# Design review: a nanobody against Rhodoblastus acyl carrier protein

Target, acyl carrier protein from Rhodoblastus: MTSAPNDQQSMVNDILDVIATEGMISREKLQDDATIESLGLKSIDIVMILTAIEEKFDVYIPMDGSFQEAKDLKGLVEAISAHILKEKTEK

Starting nanobody (VHH): QVQLQESGGGLVQAGGSLRLSCAASGFTVNSGLMGWYRQAPGKEREFVAWITRRGGTFYADSVKGRFTISRDNAKNTVYLQMNSLKPEDTAVYYCARIVRESGELLEYWGQGTQVTVSS

Co-folded model of the target and the binder:
């Protein structure tokens, strides 16, 4: 907390906060090597997380399965972050 | 008070179509996650489709490409368009509202409507 992260790092931190809140997971369990299974996240939890992400970032997230195919936390966060960046730049 | 009322079920031949309706009261259908589940005799209730607050849709693999969930906010109604029906789609279909309150996932169900698909 000694300095603000860049926009991408701040976004990742916000995504992790949403995951923790919606998944009812302590922030400390959100480690780089965590899997969707090890965190106890089910498909309904992923949908609720994505819905909260839509609200927080004011973006549309398609529910067509690409996010449900993530096997680990890092993959999920990266997919969400990339999608938000794409939506925000809309060129 | 939350109420969900399904309609539109019936008997249909394999390959046919039906549209189920879920009229909601006590809440607006775009205020949370809405969905359809089904339960065949002797089996547990299984997920069919969800529609999110912003209109995103999610489907069980067994129905992808054949079923479409949608909603009409003005009528406060959720629909399930079922095409290319198969005998294994025979079940009681339930409309559901799913919300997270106080850290808990709460599920509200309708009474269900029977869909029977004959070969």
């Amino acid at each position: 907390m000694t300095s603000a992260p860049n926009d991408q790092q701040s976004m990742v931190n916000d995504i992790l906060d949403v995951i923790a809140t919606e998944g009812m997971i302590s922030r400390e369990k959100l480690q780089d090597d965590a899997t969707i299974e090890s965190l106890g996240l089910k498909s309904i939890d992923i949908v609720m997380i994505l819905t909260a992400i839509e609200e927080k970032f004011d973006v549309y997230i398609p529910m067509d399965g690409s996010f449900q195919e993530a096997k680990d936390l890092k993959g999920l966060v990266e997919a969400i972050s990339a999608h938000i960046l794409k939506e925000k730049t809309e060129k | 008070q939350v109420q969900l009322q399904e309609s539109g079920g019936g008997l249909v031949q394999a390959g046919g179509s039906l549209r189920l309706s879920c009229a909601a009261s006590g809440f607006t259908v775009n205020s949370g996650l809405m969905g359809w589940y089904r339960q065949a005799p002797g089996k547990e209730r299984e997920f069919v489709a969800w529609i999110t607050r912003r209109g995103g849709t999610f489907y069980a693999d067994s129905v992808k490409g054949r079923f479409t969930i949608s909603r009409d906010n003005a009528k406060n109604t959720v629909y399930l368009q079922m095409n290319s029906l198969k005998p294994e789609d025979t079940a009681v279909y339930y409309c559901a509202r799913i919300v997270r309150e106080s850290g808990e996932l709460l599920e509200y169900w309708g009474q269900g409507t029977q869909v029977t698909v004959s070969s």

The site is mostly helical, with a hydrophobic patch at target Ile44, Val47 and Met48 and an acidic stretch at Glu54, Glu55 and Asp58. In the starting design, binder Leu33 from CDR1, Trp50 and Phe58 from CDR2, and Ile98 and Leu105 from CDR3 cover the patch. Binder Arg53 and Arg54 in CDR2 face the acids, while Arg100 in CDR3 pairs with target Glu22.

The structures and all effects on binding come from a prediction model, so they are plausible estimates and have not been measured. Numbering runs sequentially along each chain and follows no antibody scheme. Each trial makes one swap in the working design, the best binder up to that point.

## CDR2 and the acidic stretch

Trial 1 is p.Thr52Phe, at a CDR2 threonine that rests against target Met63. The predicted effect is strongly negative. The model cannot place the variant reliably, so there are no new contacts to read, but an aromatic ring is probably too large for the space threonine occupies.

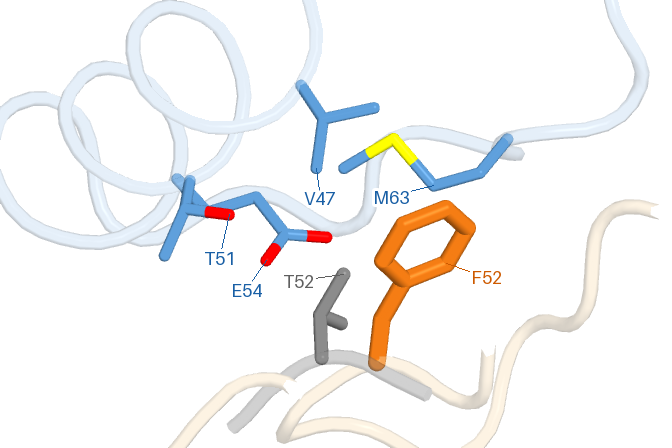
The p.Thr52Phe swap, with the old side chain in gray, the new one in orange, and target Val47, Thr51, Glu54 and Met63 in blue. These views use one predicted model apiece and draw its polar contacts as dashes; the text follows the consensus of the predictions, so the two can differ.

Trial 2, p.Arg54Ile, replaces an arginine that lies against target Glu54, forms a salt bridge with Asp58 and donates a hydrogen bond to the backbone of Val59. The swap has a negative predicted effect and leaves the binding geometry uncertain. Isoleucine can make neither polar interaction, which likely accounts for the loss.

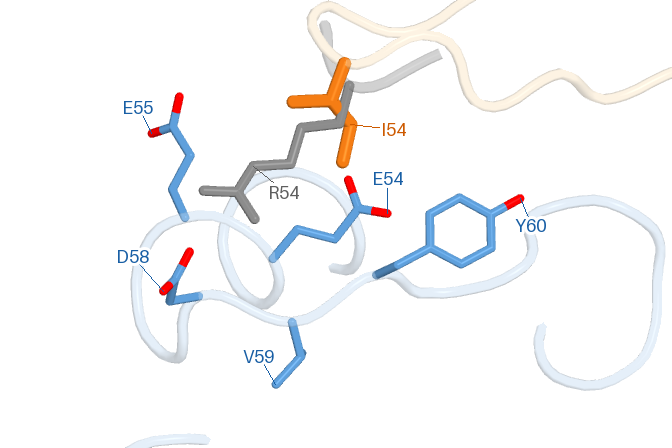
The p.Arg54Ile swap beside target Glu54, Asp58 and Val59.

In trial 3, p.Arg53Gln changes the neighboring arginine, which forms a salt bridge with target Glu55. The predicted effect is positive, and Gln53 enters the working design. The glutamine only grazes Glu55, while binder Thr52 gains a contact with target Thr51. A shorter side chain may let the loop settle against the helix, and an exposed salt bridge is often worth little because water competes for both charges.

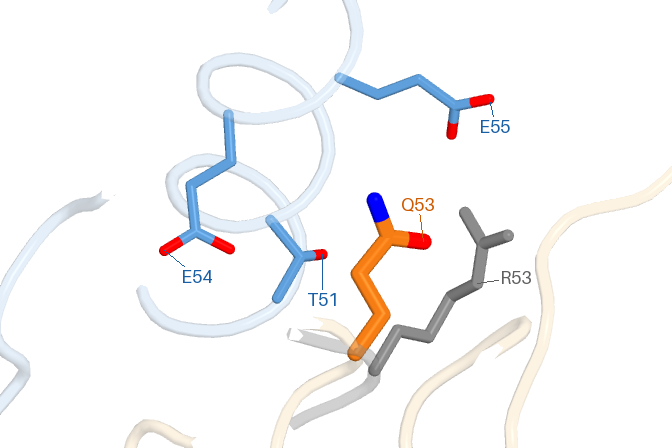
The p.Arg53Gln swap with target Thr51, Glu54 and Glu55.

Trial 4 makes p.Arg54Glu. The arginine now touches target Glu54, Asp58, Val59 and Tyr60, with its salt bridge and backbone hydrogen bond in place. Here the predicted effect is strongly negative, and no dependable pose emerges. The likely cause is that a carboxylate gives up both interactions and is repelled by the target's acids.

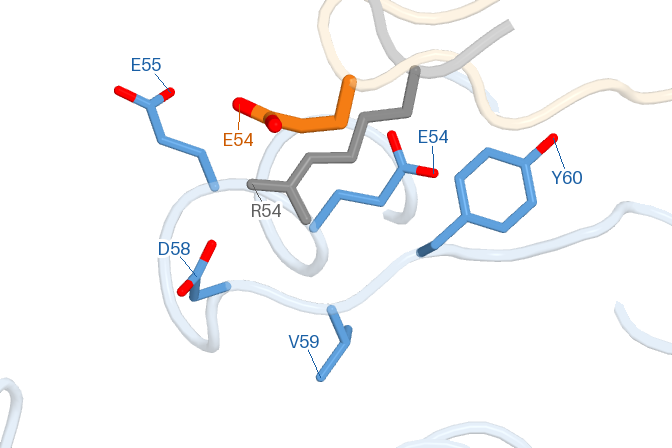
The p.Arg54Glu swap near target Glu54, Glu55 and Asp58.

## CDR2 across the hydrophobic patch and the acidic stretch

Trial 5, p.Trp50Met, alters the CDR2 tryptophan that spans target Ser43, Ile44 and Val47. Its predicted effect is negative. Methionine retains only Ile44, and binder Arg54 loses its hydrogen bond to target Val59, although binder Arg100 picks up target Met48. A narrow, flexible chain seems unable to cover the surface as the broad indole does.

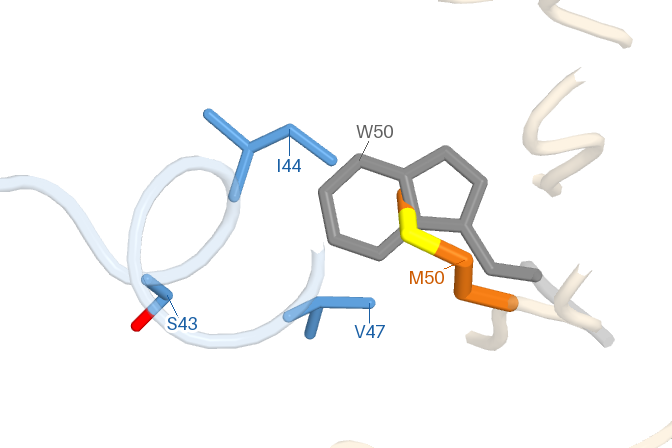
The p.Trp50Met swap against target Ser43, Ile44 and Val47.

In trial 6, p.Arg54Phe puts a ring in place of the arginine that bonds to target Asp58 and Val59 and leans on Glu54 and Tyr60. The predicted effect is large and negative. With no trustworthy placement to inspect, the inference is that aromatic bulk cannot stand in for charge and hydrogen bonding.

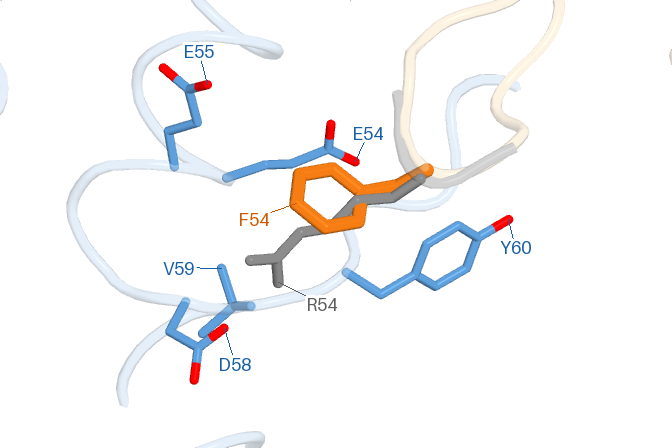
The p.Arg54Phe swap with target Glu54, Asp58, Val59 and Tyr60.

Trial 7 is p.Phe58Met, at a CDR2 ring that contacts target Val47 and Gln68. This swap has a positive predicted effect, so the working design now carries p.Arg53Gln/p.Phe58Met. Methionine keeps Gln68 and gives up Val47. The contacts alone do not explain the gain, though a flexible side chain may fit this edge of the patch more easily.

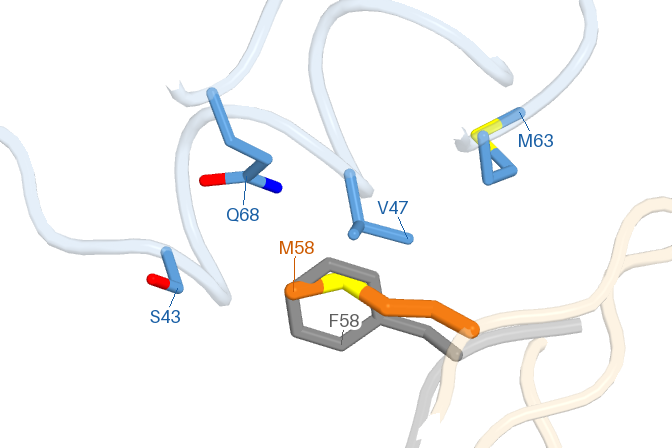
The p.Phe58Met swap among target Ser43, Val47, Met63 and Gln68.

Trial 8, p.Trp50Ile, puts a branched aliphatic residue where the indole covers target Ser43, Ile44 and Val47. The predicted effect comes out negative. Isoleucine reaches only Val47, and a new contact between binder Met58 and that same valine does not make up the difference. As with methionine at position 50, reduced coverage is the probable cost.

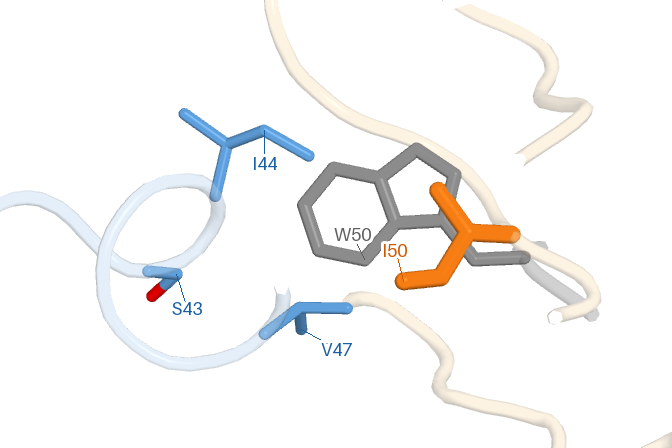
The p.Trp50Ile swap facing target Ser43, Ile44 and Val47.

Trial 9 applies p.Arg54Ile to the present working design. The arginine here lies along target Glu54, hydrogen-bonds to the backbones of Glu54 and Val59, and pairs with Asp58. The predicted effect is strongly negative, and the model again settles on no clear arrangement. The swaps at binder positions 53 and 58 apparently do nothing to relieve the need for these polar bonds.

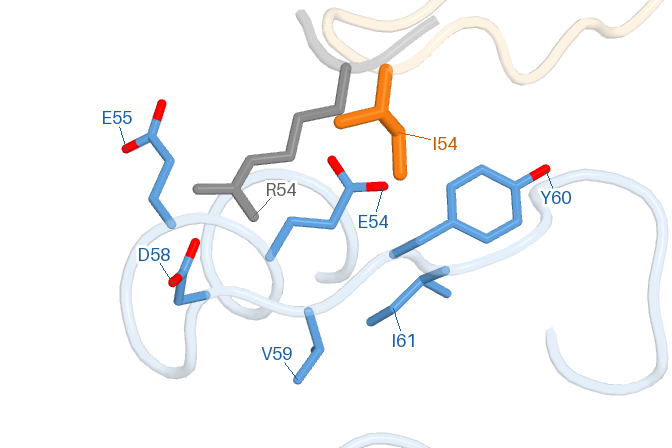
The p.Arg54Ile swap near target Glu54, Asp58, Val59 and Ile61.

Trial 10 brings p.Arg54Phe into the same background, replacing the arginine's contacts with target Glu54, Asp58 and Val59. The result is a strongly negative predicted effect. This time the ring can be placed, and it lies against target Glu54 and Glu55 with no salt bridge or backbone bond. Covering acids without offering them a polar partner is probably a poor exchange.

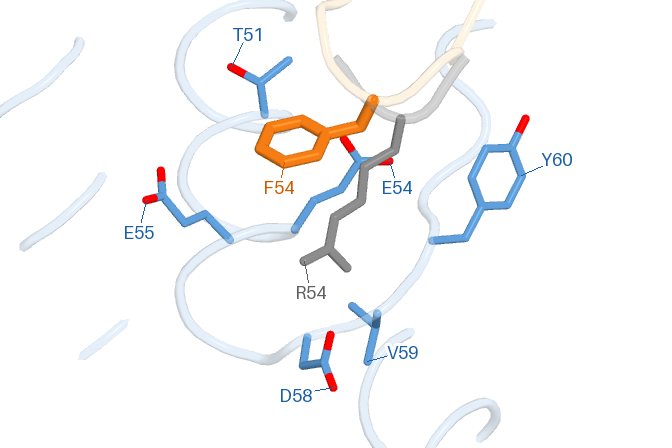
The p.Arg54Phe swap alongside target Thr51, Glu54, Glu55 and Asp58.

In trial 11, p.Gln53His changes a glutamine that has no consistent target contact in the working design. The predicted effect is negative. Histidine reaches target Thr51, but binder Thr52 loses its own contact there, and binder Arg54 loses its bond to the backbone of target Glu54. The ring appears to gain its contact by unsettling both neighbors.

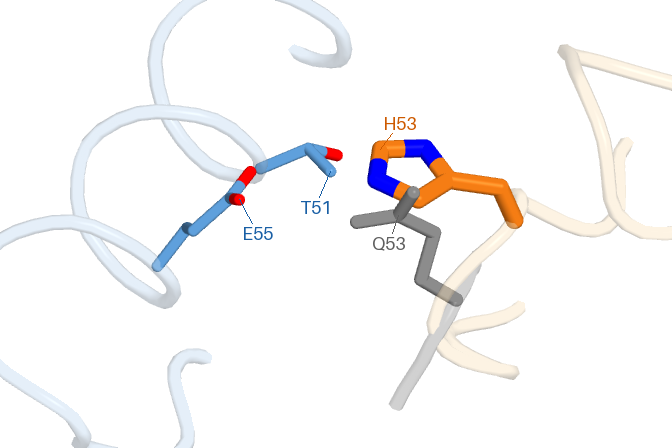
The p.Gln53His swap with target Thr51 and Glu55.

Trial 12 is p.Met58Asp, where the methionine rests on target Gln68. Its predicted effect is strongly negative, and the complex is too uncertain to yield contacts. A short, charged side chain next to target Val47 and Met63 would presumably shed water without finding a compensating partner.

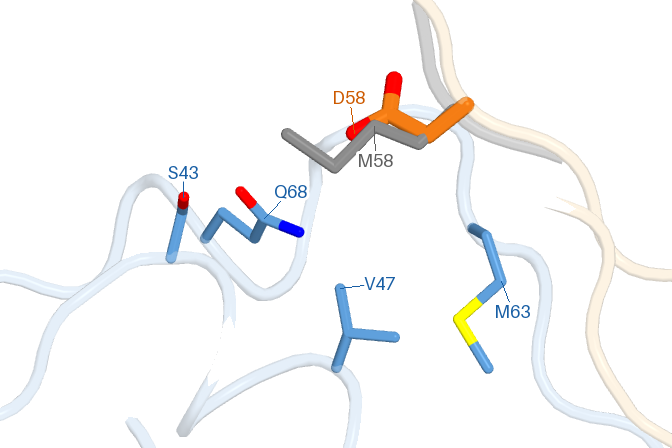
The p.Met58Asp swap near target Val47, Met63 and Gln68.

Trial 13, p.Arg54His, offers a polar ring in place of the arginine that engages target Asp58 and the Glu54 and Val59 backbones. The swap is negative in its predicted effect. Histidine keeps only a packing contact with Glu54, and the contact with target Thr51 passes from binder Thr52 to Gln53. Being shorter and mostly neutral, histidine likely cannot span the same set of acceptors.

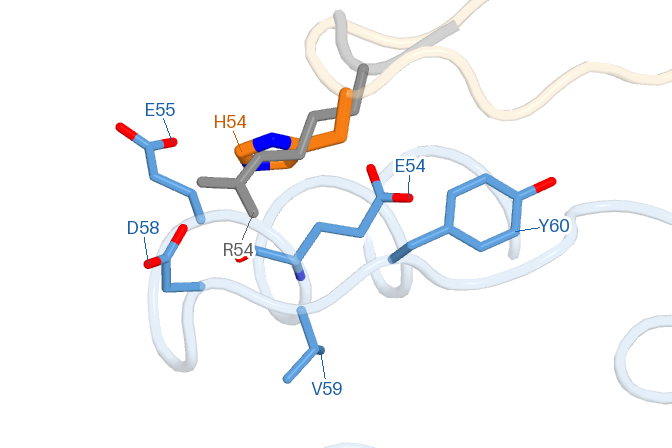
The p.Arg54His swap beside target Glu54, Asp58 and Val59.

## The rim around target Met24 and Gln68

Trial 14 makes p.Glu104Pro in CDR3, at a glutamate with no lasting contact to the target. The predicted effect is positive, and the working design becomes p.Arg53Gln/p.Phe58Met/p.Glu104Pro. Proline just brushes target Met24, while binder Gln53 gains a contact with target Thr51. So little direct contact suggests an indirect benefit: proline may stiffen the loop, or removing a negative charge may ease the approach to an acidic target. This trial cannot separate the two.

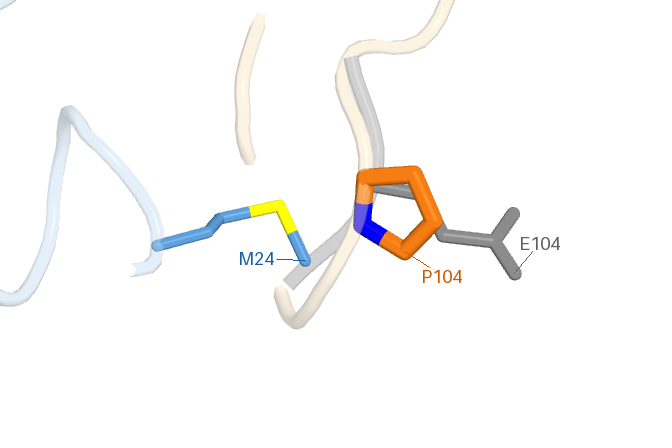
The p.Glu104Pro swap and target Met24.

In trial 15, p.Met58Leu exchanges the CDR2 methionine on target Gln68 for a branched residue of similar size. The predicted effect is neutral, and Met58 stays. Leucine touches target Met63 and Asp64 as well as Gln68, without a clear benefit from the added contacts. Either medium-sized aliphatic side chain seems to suit the position.

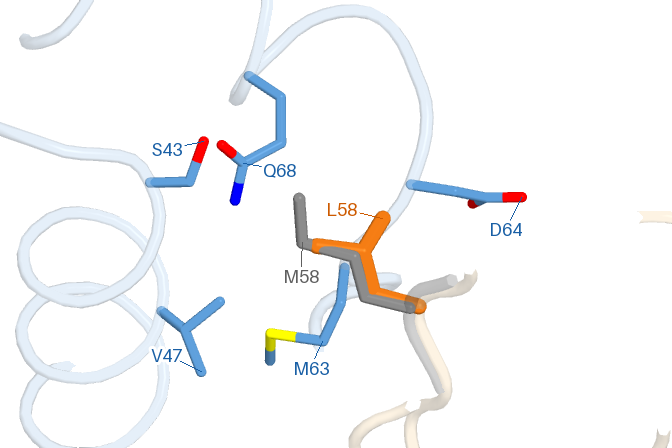
The p.Met58Leu swap among target Met63, Asp64 and Gln68.

Trial 16, p.Gly103Met, adds a side chain to a CDR3 glycine that only skims target Met24. A negative predicted effect follows. The new methionine does pack against Met24, so the contacts leave the loss unexplained. One possibility is that the loop depends on the backbone freedom of glycine.

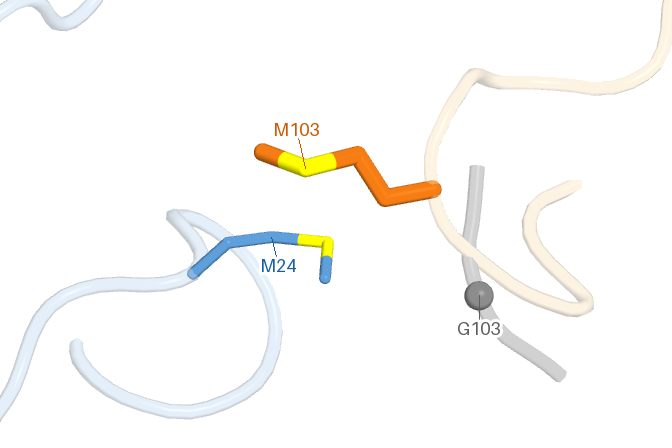
The p.Gly103Met swap near target Met24, with the old binder laid onto the new pose.

## The CDR2 face, from target Asp58 to Gln68

Trial 17 is p.Arg54Lys. In this working design the arginine forms salt bridges with target Glu55 and Asp58, packs against Glu54 and Asp58, and bonds to the Glu54 and Val59 backbones. The predicted effect is negative. Lysine preserves the Glu54 packing and the Asp58 bridge but loses the Glu55 bridge and both backbone bonds. Charge thus appears to be only part of the requirement, with the flat guanidinium group able to donate hydrogen bonds over a wider span.

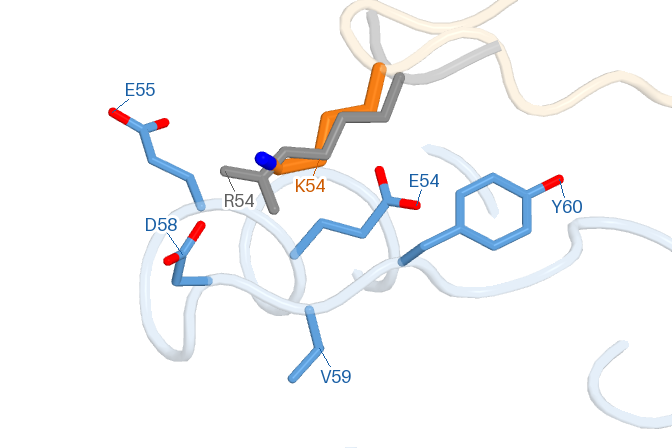
The p.Arg54Lys swap with target Glu54, Glu55, Asp58 and Val59.

Trial 18, p.Met58Phe, puts the starting residue back where methionine contacts target Gln68. Its predicted effect is negative, in agreement with trial 7. Phenylalanine also touches Gln68, so the contacts do not distinguish the two. The ring's bulk or rigidity remains a plausible reason.

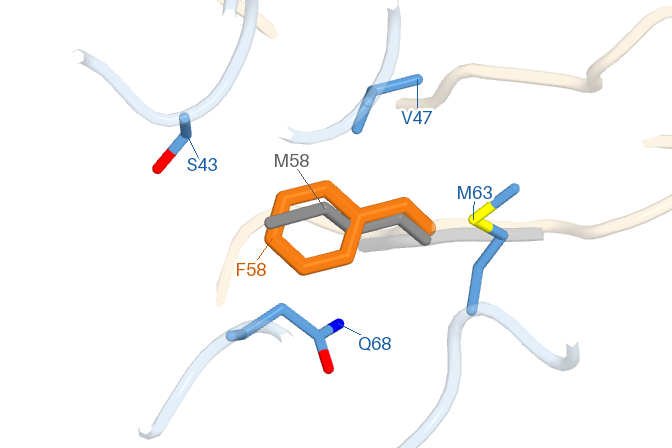
The p.Met58Phe swap near target Val47, Met63 and Gln68.

In trial 19, p.Thr52Leu replaces the threonine that sits against target Thr51 and Met63. The predicted effect is strongly negative. Leucine keeps Met63 but trades Thr51 for Val47, and binder Arg54 loses its salt bridge to target Glu55. Taken with trial 1, this suggests a tight space where a larger hydrophobic residue displaces CDR2, though loss of the threonine hydroxyl could also matter.

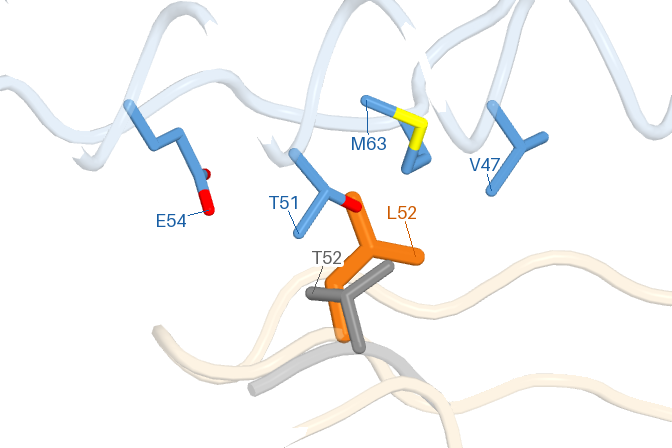
The p.Thr52Leu swap with target Val47, Thr51, Glu54 and Met63.

## The whole interface

The best design of the series is p.Arg53Gln/p.Phe58Met/p.Glu104Pro. Relative to the start, the predicted effect of the three swaps together is strongly positive, and the interface is modelled with confidence.

Its sequence: QVQLQESGGGLVQAGGSLRLSCAASGFTVNSGLMGWYRQAPGKEREFVAWITQRGGTMYADSVKGRFTISRDNAKNTVYLQMNSLKPEDTAVYYCARIVRESGPLLEYWGQGTQVTVSS

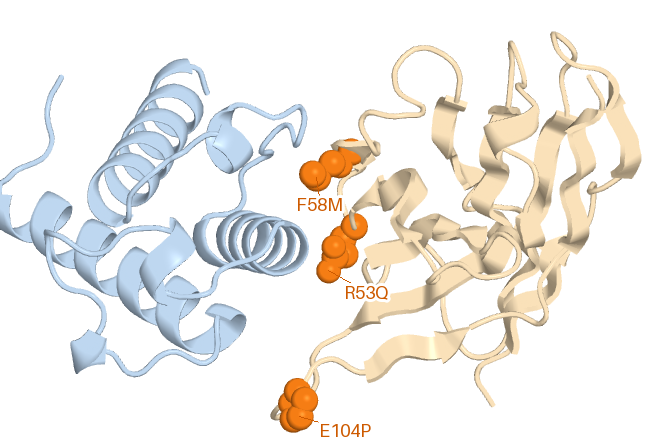
The whole final complex, with the target in pale blue, the binder in pale orange and the side chains that differ from the start as orange spheres.

The predictions favor a binder that combines a polar anchor on the acidic stretch with broad cover of the hydrophobic patch. The anchor is binder Arg54, which bridges target Glu55 and Asp58 and bonds to the Glu54 and Val59 backbones. Every replacement tried falls short, even lysine. Over the patch, binder position 50 does better with tryptophan than with methionine or isoleucine. Binder Leu33, Ile98 and Leu105 complete the cover of target Ile44, Val47 and Met48, and binder Arg100 holds target Glu22, but no trial tests these four positions.

Around that core, the predictions favor modest side chains on the binder: a small threonine at 52, glutamine over arginine or histidine at 53, and methionine or leucine at 58. In CDR3 they prefer glycine to methionine at 103 and proline to glutamate at 104. They argue against large hydrophobic residues at 52, nonpolar residues at 54, phenylalanine at 58 and acids at either 54 or 58. An added contact is no assurance of better predicted binding, especially when it comes at the expense of the bonds made by binder Arg54.